User: The target is a CYTH domain-containing protein from unclassified Spirochaetota.

Target sequence: MAALEIEIKAYCDDRAKVAERLKALGARHIGLVTERDLYLNHPARDFKNTDEALRIRQANGRAILTYKGPKLSAVAKTRLEQEVAVDDFDSLLNILQYLGFHEAGSVVKMREIYLFDEITICLDEVESLGFFVELEKKGSEREQAEGELFSLAADLGLDRFERRSYLELKYNI

Starting minibinder: MPLSPEELEAEERIAERRANMTPKERAIMEEYIAEREAAEASGRGNSPWLDDDDDPSDTLRLL

Structure prediction before any mutation:
């Protein structure tokens, strides 16, 4: 039986207070990373219609090309994913553009990560969108995992939730 | 495999947090879940494009 990755996203009115509460709970600080995501599309496939994604992520001095395929079943939690680190972002982008891909959107965020009770907590500052907190864990049953995530979110003082991705929010999709 | 002492303690903390949720906090959770289920059942066009593009697991692989 495959474990599911379950996550929730909340608007964050007071990042410092959330960080203070995480510290008080004994959460472990994992790191801080800025992610610059560039999404690509192609006129011949139109990834939005096919439920696919092609992304170049720049983070920690690296460029990562990721393909995500359409959701494979009614369970809707599984996609074929393939990714590879690439040494030269400019050459990668040029190659894809020569093949007909074009820039379809971008998201830039600074993400600070904590771990507590197998829950990953991300404090995000998202360029143009503001501050958010994401909570994620693996679980075998979705509603049980959501209950765990919501109970921690409540302890952090979070009470406004958002199902849309940052890309959806930025481009009003 | 039996749970380690650390895993057992985490499960007890999780259960306590869930038991201590206020009625207002529980209502917020239940409304979110109901809205998600309704959206999934309606099929509002195709699946949301890139609904998992900000997945923390992707970031953890970089660290």
């Amino acid at each position: 039986m495959a474990a599911l990755e379950i996550e929730i996203k909340a608007y964050c009115d007071d990042r410092a207070k959330v960080a203070e509460r995480l510290k008080a709970l004994g959460a472990r600080h994992i790191g801080l990373v800025t992610e610059r995501d560039l999404y690509l599309n192609h006129p011949a496939r139109d990834f939005k219609n096919t439920d696919e994604a092609l992304r170049i992520r720049q983070a920690n001095g690296r460029a990562i090309l990721t393909y995500k395929g359409p959701k494979l079943s009614a369970v809707a939690k599984t996609r074929l994913e393939q990714e590879v680190a690439v040494d030269d972002f400019d050459s990668l982008l040029n190659i894809l553009q020569y093949l007909g891909f074009h820039e379809a959107g971008s998201v830039v965020k600074m993400r600070e990560i904590y771990l507590f009770d197998e829950i990953t907590i991300c404090l995000d500052e998202v360029e143009s969108l503001g501050f958010f907190v994401e909570l994620e864990k693996k679980g075998s049953e979705r509603e049980q995992a959501e209950g765990e995530l919501f109970s921690l979110a409540a302890d952090l003082g979070l009470d406004r939730f958002e199902r849309r991705s940052y890309l959806e929010l930025k481009y009003n999709i | 495999m039996p749970l380690s002492p650390e895993e057992l303690e985490a499960e007890e903390r999780i259960a306590e947090r869930r038991a201590n949720m206020t009625p207002k906090e529980r209502a917020i959770m239940e409304e979110y879940i109901a809205e998600r289920e309704a959206a999934e059942a309606s099929g509002r066009g195709n699946s949301p494009w890139l609904d998992d593009d900000d997945d923390p697991s992707d970031t953890l692989r970089l660290l």

Model: All structures and effects on binding here are computed, not measured, and reflect how a structure prediction model judges the interface.

User: Round 1 gives the binder p.Arg36Leu and p.Arg61Tyr. What happens?

Model: Arg36, in helix 2, forms a salt bridge with target Glu146 and lies against the like-charged Arg142; Arg61, in helix 3, pairs with target Glu83. The double mutant ranks far lower, so the starting design remains the template. No reliable bound arrangement emerges. Losing the charge pairs is a plausible cause, but neither mutation can be singled out.

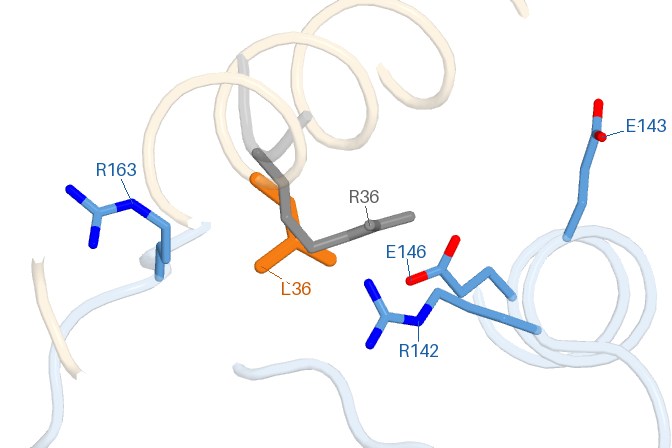
The p.Arg36Leu site, with the old side chain gray, the new one orange, and target residues including Arg142 and Glu146 blue. Dashes in these pictures mark polar contacts in a single prediction; only those that persist from model to model count as bonds in the text.

User: What about p.Arg13Glu with p.Tyr32Phe in round 2?

Model: Arg13, in helix 1, pairs with target Asp117, while Tyr32, in helix 2, rests against target Ile8, Phe150, Phe161 and Arg163. Predicted affinity falls sharply, and the model cannot place the binder with confidence. Glutamate may repel Asp117, though the missing tyrosine hydroxyl could also matter.

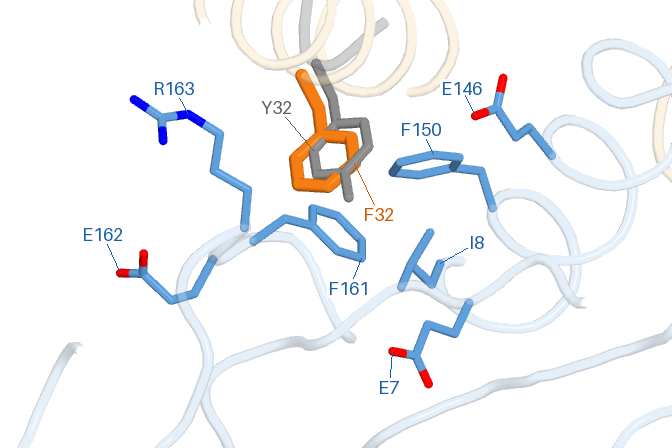
The p.Tyr32Phe site with target Ile8, Phe150, Phe161 and Arg163.

User: Round 3 is p.Leu50Tyr. How does it compare?

Model: Leu50, in the loop between helices 2 and 3, touches target Tyr39, Ala53 and Leu167, and its backbone hydrogen bonds to Ser165. The mutant ranks about level with the template, which stays. Tyrosine retains the Ala53 and Ser165 contacts, while binder Trp49 loses target Phe47 and Glu52, and binder Asp52 loses its bridge to target Arg79. The loop seems to tolerate some rearrangement.

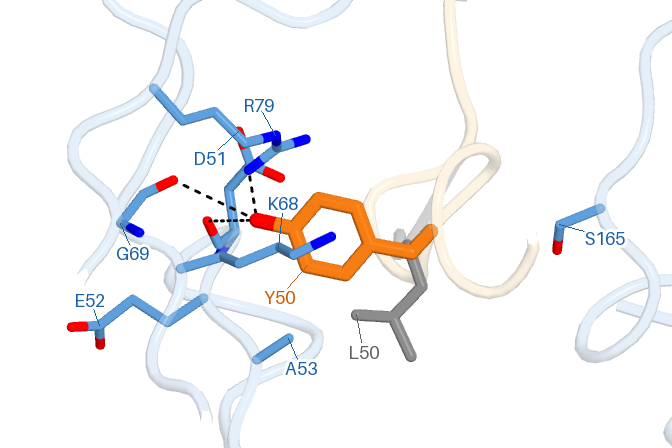
The p.Leu50Tyr site with target Ala53, Arg79 and Ser165.

User: And p.Asp51Gly plus p.Asp55Ser in round 4?

Model: In the same loop, binder Asp51 bridges to target Lys71 and Arg79, and Asp55 sits near target Glu5, Glu7 and Glu136. This design is predicted to bind more tightly and becomes the template. Gly51 grazes target Ser165, Ser55 lightly touches the glutamates, and binder Asp53 gains a salt bridge to target Arg55. Removing a negative charge from an acidic cluster probably eases repulsion, although glycine's flexibility may contribute too.

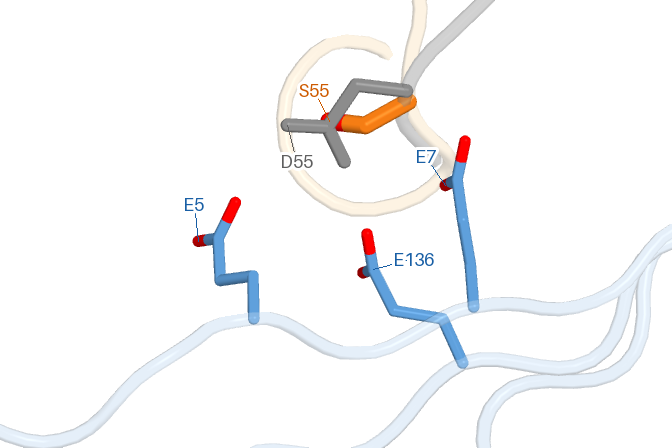
The p.Asp55Ser site with target Glu5, Glu7 and Glu136.

User: What does p.Glu25Met do in round 5?

Model: Glu25, in helix 2, lies against target Ala154. The mutation is disfavored by the calculation. Methionine keeps that contact and reaches target Asp159, while binder Arg18 loses a hydrogen bond to the backbone of target Gln144. These small shifts do not clearly explain the decline.

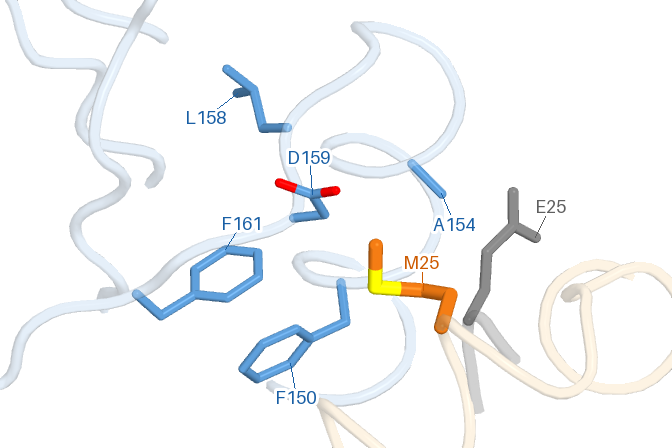
The p.Glu25Met site with target Ala154 and Asp159.

User: Round 6 combines p.Glu25Met and p.Leu50Tyr. What follows?

Model: In the template, Glu25 touches target Ala154 and the Leu50 backbone bonds to target Ser165. The combination underperforms in silico. Met25 spreads over target Ala154, Asp159 and Phe161, but Tyr50 only brushes target Lys48 and Ser165. New salt bridges from binder Arg17 and Lys24 to target Asp155 and Asp159, respectively, apparently fail to compensate. Since methionine alone also ranks lower, tyrosine need not be responsible.

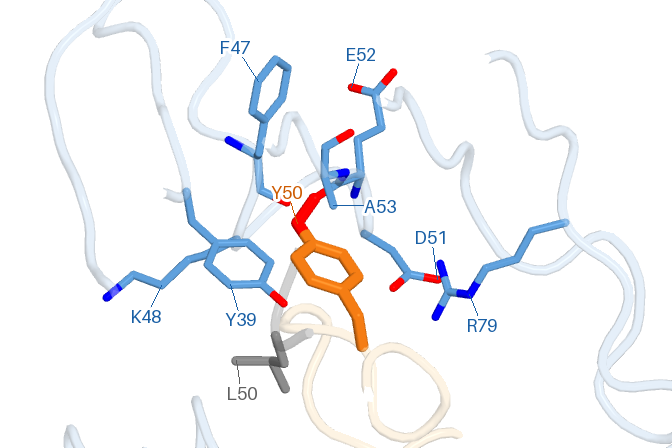
The p.Leu50Tyr site with target Tyr39, Lys48 and Ala53, the old binder overlaid on the new pose.

User: How about p.Leu50Tyr with p.Pro56Tyr in round 7?

Model: Leu50 has its backbone bond to target Ser165, and Pro56, at the start of helix 3, nestles against target Thr120, Cys122 and Glu136. The pair is predicted to bind more weakly. Tyr50 moves to target Leu167. Tyr56 keeps Thr120 and makes a backbone bond to Glu136 but loses Cys122, while binder Ser57 loses its own backbone bond to Glu136. Compact, rigid proline may suit this helix start better, though its effect is not isolated.

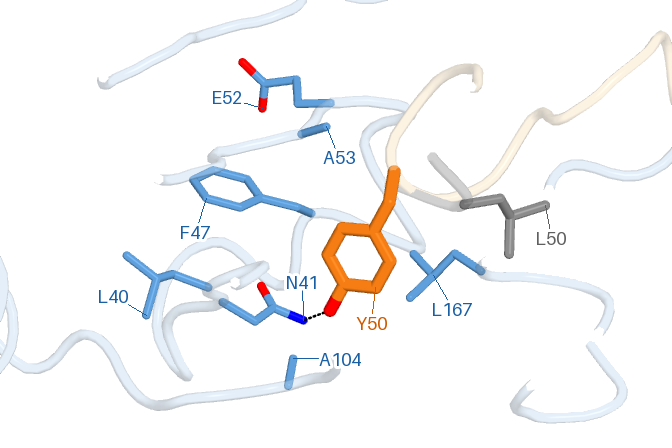
The p.Leu50Tyr site with target Phe47, Ala53 and Leu167.

User: Round 8 brings p.Asp53Gly. What is the result?

Model: Binder Asp53, in the loop, hydrogen bonds to target Tyr39 and pairs with Arg55. Predicted affinity is essentially unchanged, and the template is kept. Glycine only skims target Tyr39 and Lys68, while binder Leu62 gains contact with target Arg57. The carboxylate seems dispensable, perhaps because its interactions only just repay the cost of shedding water.

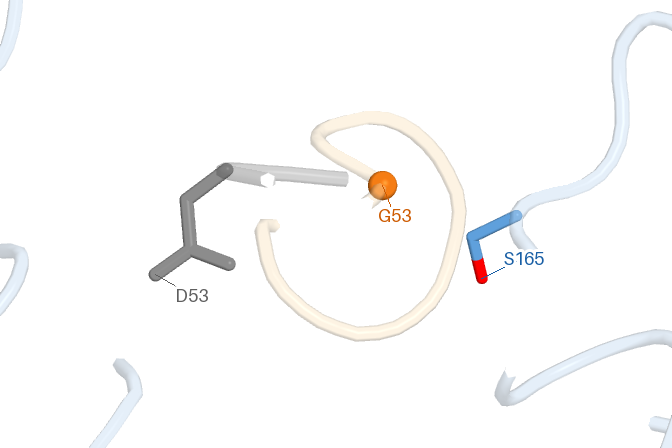
The p.Asp53Gly site with target Ser165, the old binder superimposed on the new pose.

User: What comes of p.Arg13Met in round 9?

Model: Arg13 holds the salt bridge from helix 1 to target Asp117. The calculation strongly disfavors this replacement. Methionine finds no lasting partner, and binder Arg18 trades a hydrogen bond with target Gln144 for one with Ser151. A long side chain without positive charge appears insufficient, which also fits the glutamate result in round 2.

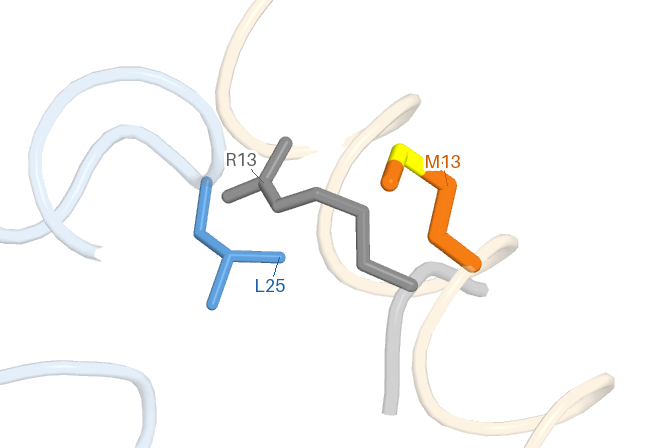
The p.Arg13Met site with target Leu25, the old binder overlaid on the new pose.

User: Round 10 has p.Ala39Trp and p.Gly51Ala. Where does it rank?

Model: Ala39, in helix 2, scarcely reaches target Arg163, and Gly51 has a similarly faint contact with target Ser165. It ranks about the same, leaving the template in place. Trp39 makes no stable contact, and Ala51 meets target Glu7. Binder Glu40 gains target Val75, but binder Trp49 loses target Phe47 and Lys48, so gains and losses may cancel.

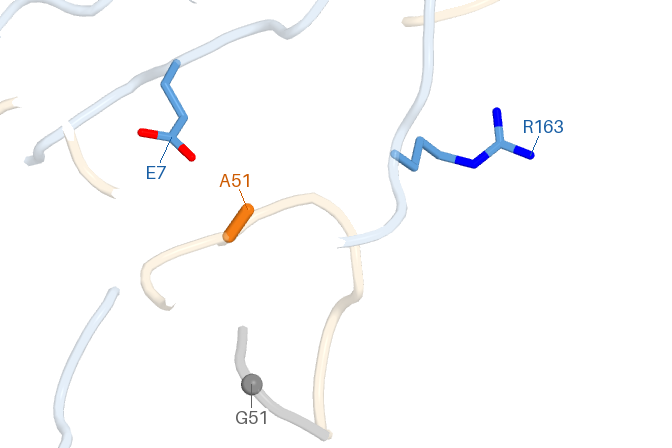
The p.Gly51Ala site with target Glu7 and Arg163, the old binder laid over the new pose.

User: And p.Arg36Trp in round 11?

Model: Arg36 lies along target Arg142 and Arg163 and pairs with Glu146. The mutant is predicted to bind far more weakly, with no dependable pose from which to read contacts. Both leucine, in round 1, and tryptophan remove the charge, suggesting that hydrophobic bulk cannot replace the bridge to Glu146.

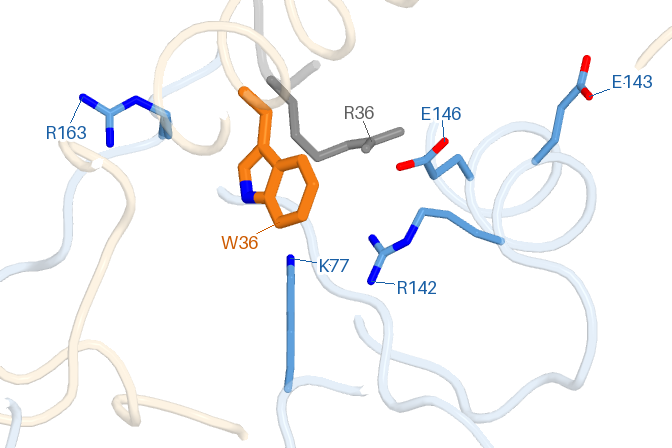
The p.Arg36Trp site with target Arg142, Glu146 and Arg163.

User: Round 12 is p.Asp53Ala. How does that fare?

Model: Binder Asp53 still engages target Tyr39 and Arg55. Predicted affinity rises, and this design becomes the template. The new alanine bonds to Arg55 through its backbone, binder Trp49 gains a backbone bond to target Lys71, and binder Arg61 adds a salt bridge to target Glu81. Since glycine brings no gain, removing the charge seems insufficient; alanine may also steady the loop by restricting its backbone more than glycine does.

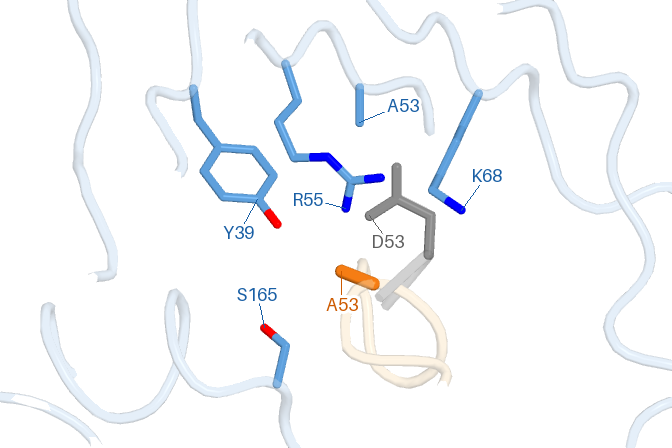
The p.Asp53Ala site with target Tyr39, Arg55 and Lys68.

User: What happens with p.Ile28Gly in round 13?

Model: Ile28, in helix 2, sits against target Asp159 and Phe161. The variant ranks lower than the new template. Glycine hardly reaches either residue, and although binder Lys24 picks up Asp159, binder Arg17 and Ile33 lose contact with target Leu152 and Glu146, respectively. The likely costs are lost hydrophobic packing and a less stable helix.

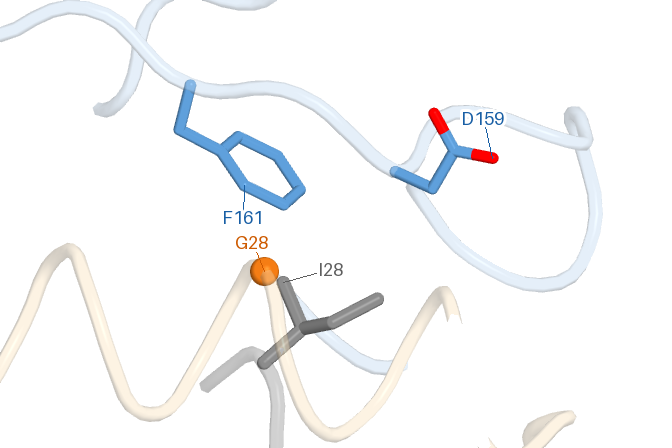
The p.Ile28Gly site with target Asp159 and Phe161.

User: Round 14 pairs p.Ile14Leu with p.Glu35Asp. What is predicted?

Model: Ile14, in helix 1, touches target Glu148; binder Glu35, in helix 2, has no persistent contact in this template. The pair underperforms badly in silico. Leu14 adds target Asp117 and Ile119, and Asp35 bridges to target Arg163. Farther away, binder Trp49 and Leu50 lose backbone bonds to target Lys71 and Glu168, respectively. The loop may be displaced, but the local contacts do not explain so large a drop.

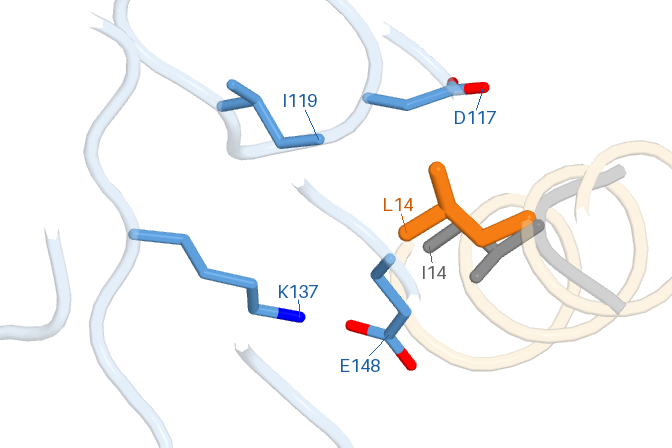
The p.Ile14Leu site with target Asp117, Ile119 and Glu148.

User: How do p.Leu50Tyr and p.Asp52Pro fare in round 15?

Model: Leu50 now contacts target Tyr39 and Ala53, with a backbone bond to Glu168, and binder Asp52 pairs with target Arg79. Predicted affinity falls. Tyr50 simply leans on Glu168, Pro52 only grazes target Lys68 and Arg79, and binder Pro48 leaves target Arg163 and Arg164. A lost salt bridge and a reshaped loop may be responsible, with each mutation's share unknown.

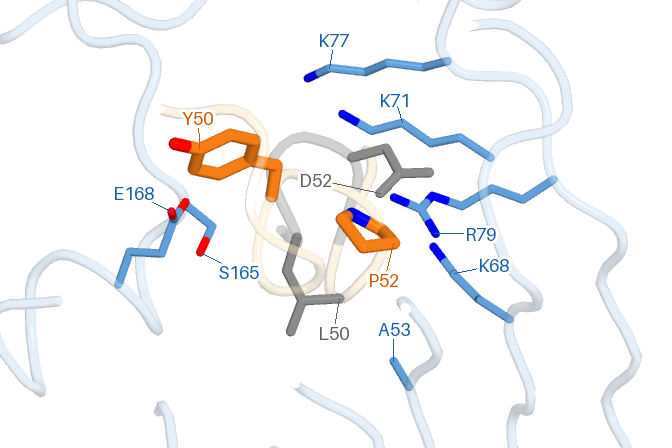
The p.Leu50Tyr and p.Asp52Pro sites with target Lys68, Arg79 and Glu168.

User: What about p.Arg17Asp in round 16?

Model: Arg17, in helix 1, bridges to target Asp117 and lies against Leu152 and Asp155. The design ranks much lower. Aspartate instead contacts target Gly147, Glu148 and Ser151, and binder Arg13 also loses its bridge to Asp117. Reversing the charge probably dislodges helix 1 from that acidic anchor.

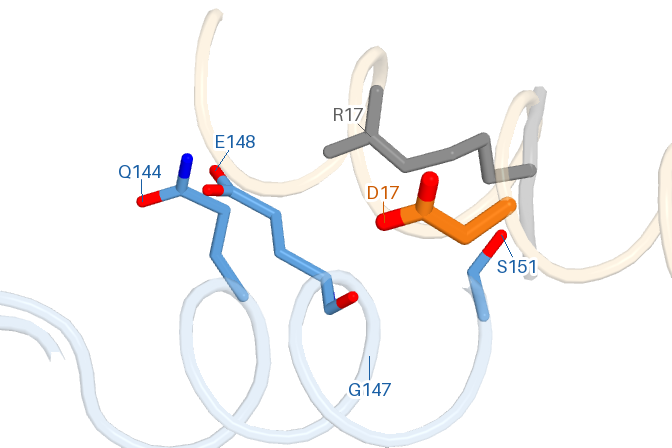
The p.Arg17Asp site with target Gly147, Glu148 and Ser151, the old binder overlaid on the new pose.

User: Round 17 applies p.Glu25Met to the current template. What does it do?

Model: Glu25 again rests on target Ala154. The mutant is predicted to bind more weakly. Methionine adds target Asp159 and Phe161, and binder Lys24 pairs with Asp159, while binder Arg17 loses target Leu152. Every design with Met25 ranks lower despite the extra packing, for reasons the contacts leave unclear.

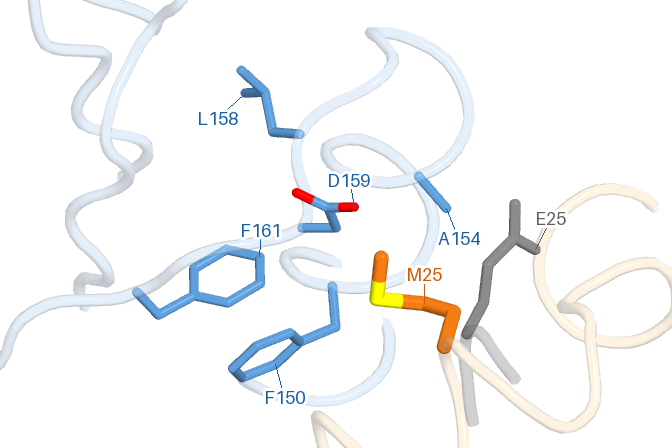
The p.Glu25Met site with target Ala154, Asp159 and Phe161.

User: Which design ranks highest overall?

Model: The round 12 template, carrying p.Asp51Gly, p.Asp53Ala and p.Asp55Ser. It ranks higher than the start and has a confidently predicted interface.

Its sequence is: MPLSPEELEAEERIAERRANMTPKERAIMEEYIAEREAAEASGRGNSPWLGDADSPSDTLRLL

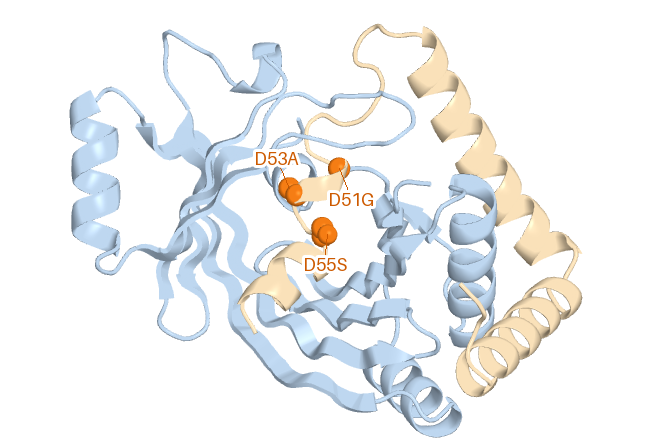
The whole final complex, with the target pale blue, the binder pale orange, and side chains that differ from the start as orange spheres.

User: What does this target want from a binder?

Model: The predictions favor arginine at binder positions 13 and 17, facing target Asp117, and at 36, facing target Glu146. Single replacements at each sharply lower predicted affinity. They also favor a hydrophobic side chain at binder position 28, against target Phe161. Nearby, binder Met21, Met29 and Tyr32 cover target Phe150, though none is tested alone.

In the binder's loop, the calculation prefers less negative charge: alanine at 53, and glycine at 51 together with serine at 55, beside the target's glutamates. The best design still keeps acids with basic partners, pairing Asp52 with target Arg79, Asp54 with target Lys9, and Asp58 with target Arg55 and Lys68. Binder Trp49, Leu50 and Pro56 supply the modelled packing around them.

The predictions argue against removing the anchoring arginines, against glycine at 28 and methionine at 25, and against leucine at 14 combined with aspartate at 35. Tyrosine at 50 brings no computed gain alone and is disfavored alongside proline at 52 or tyrosine at 56.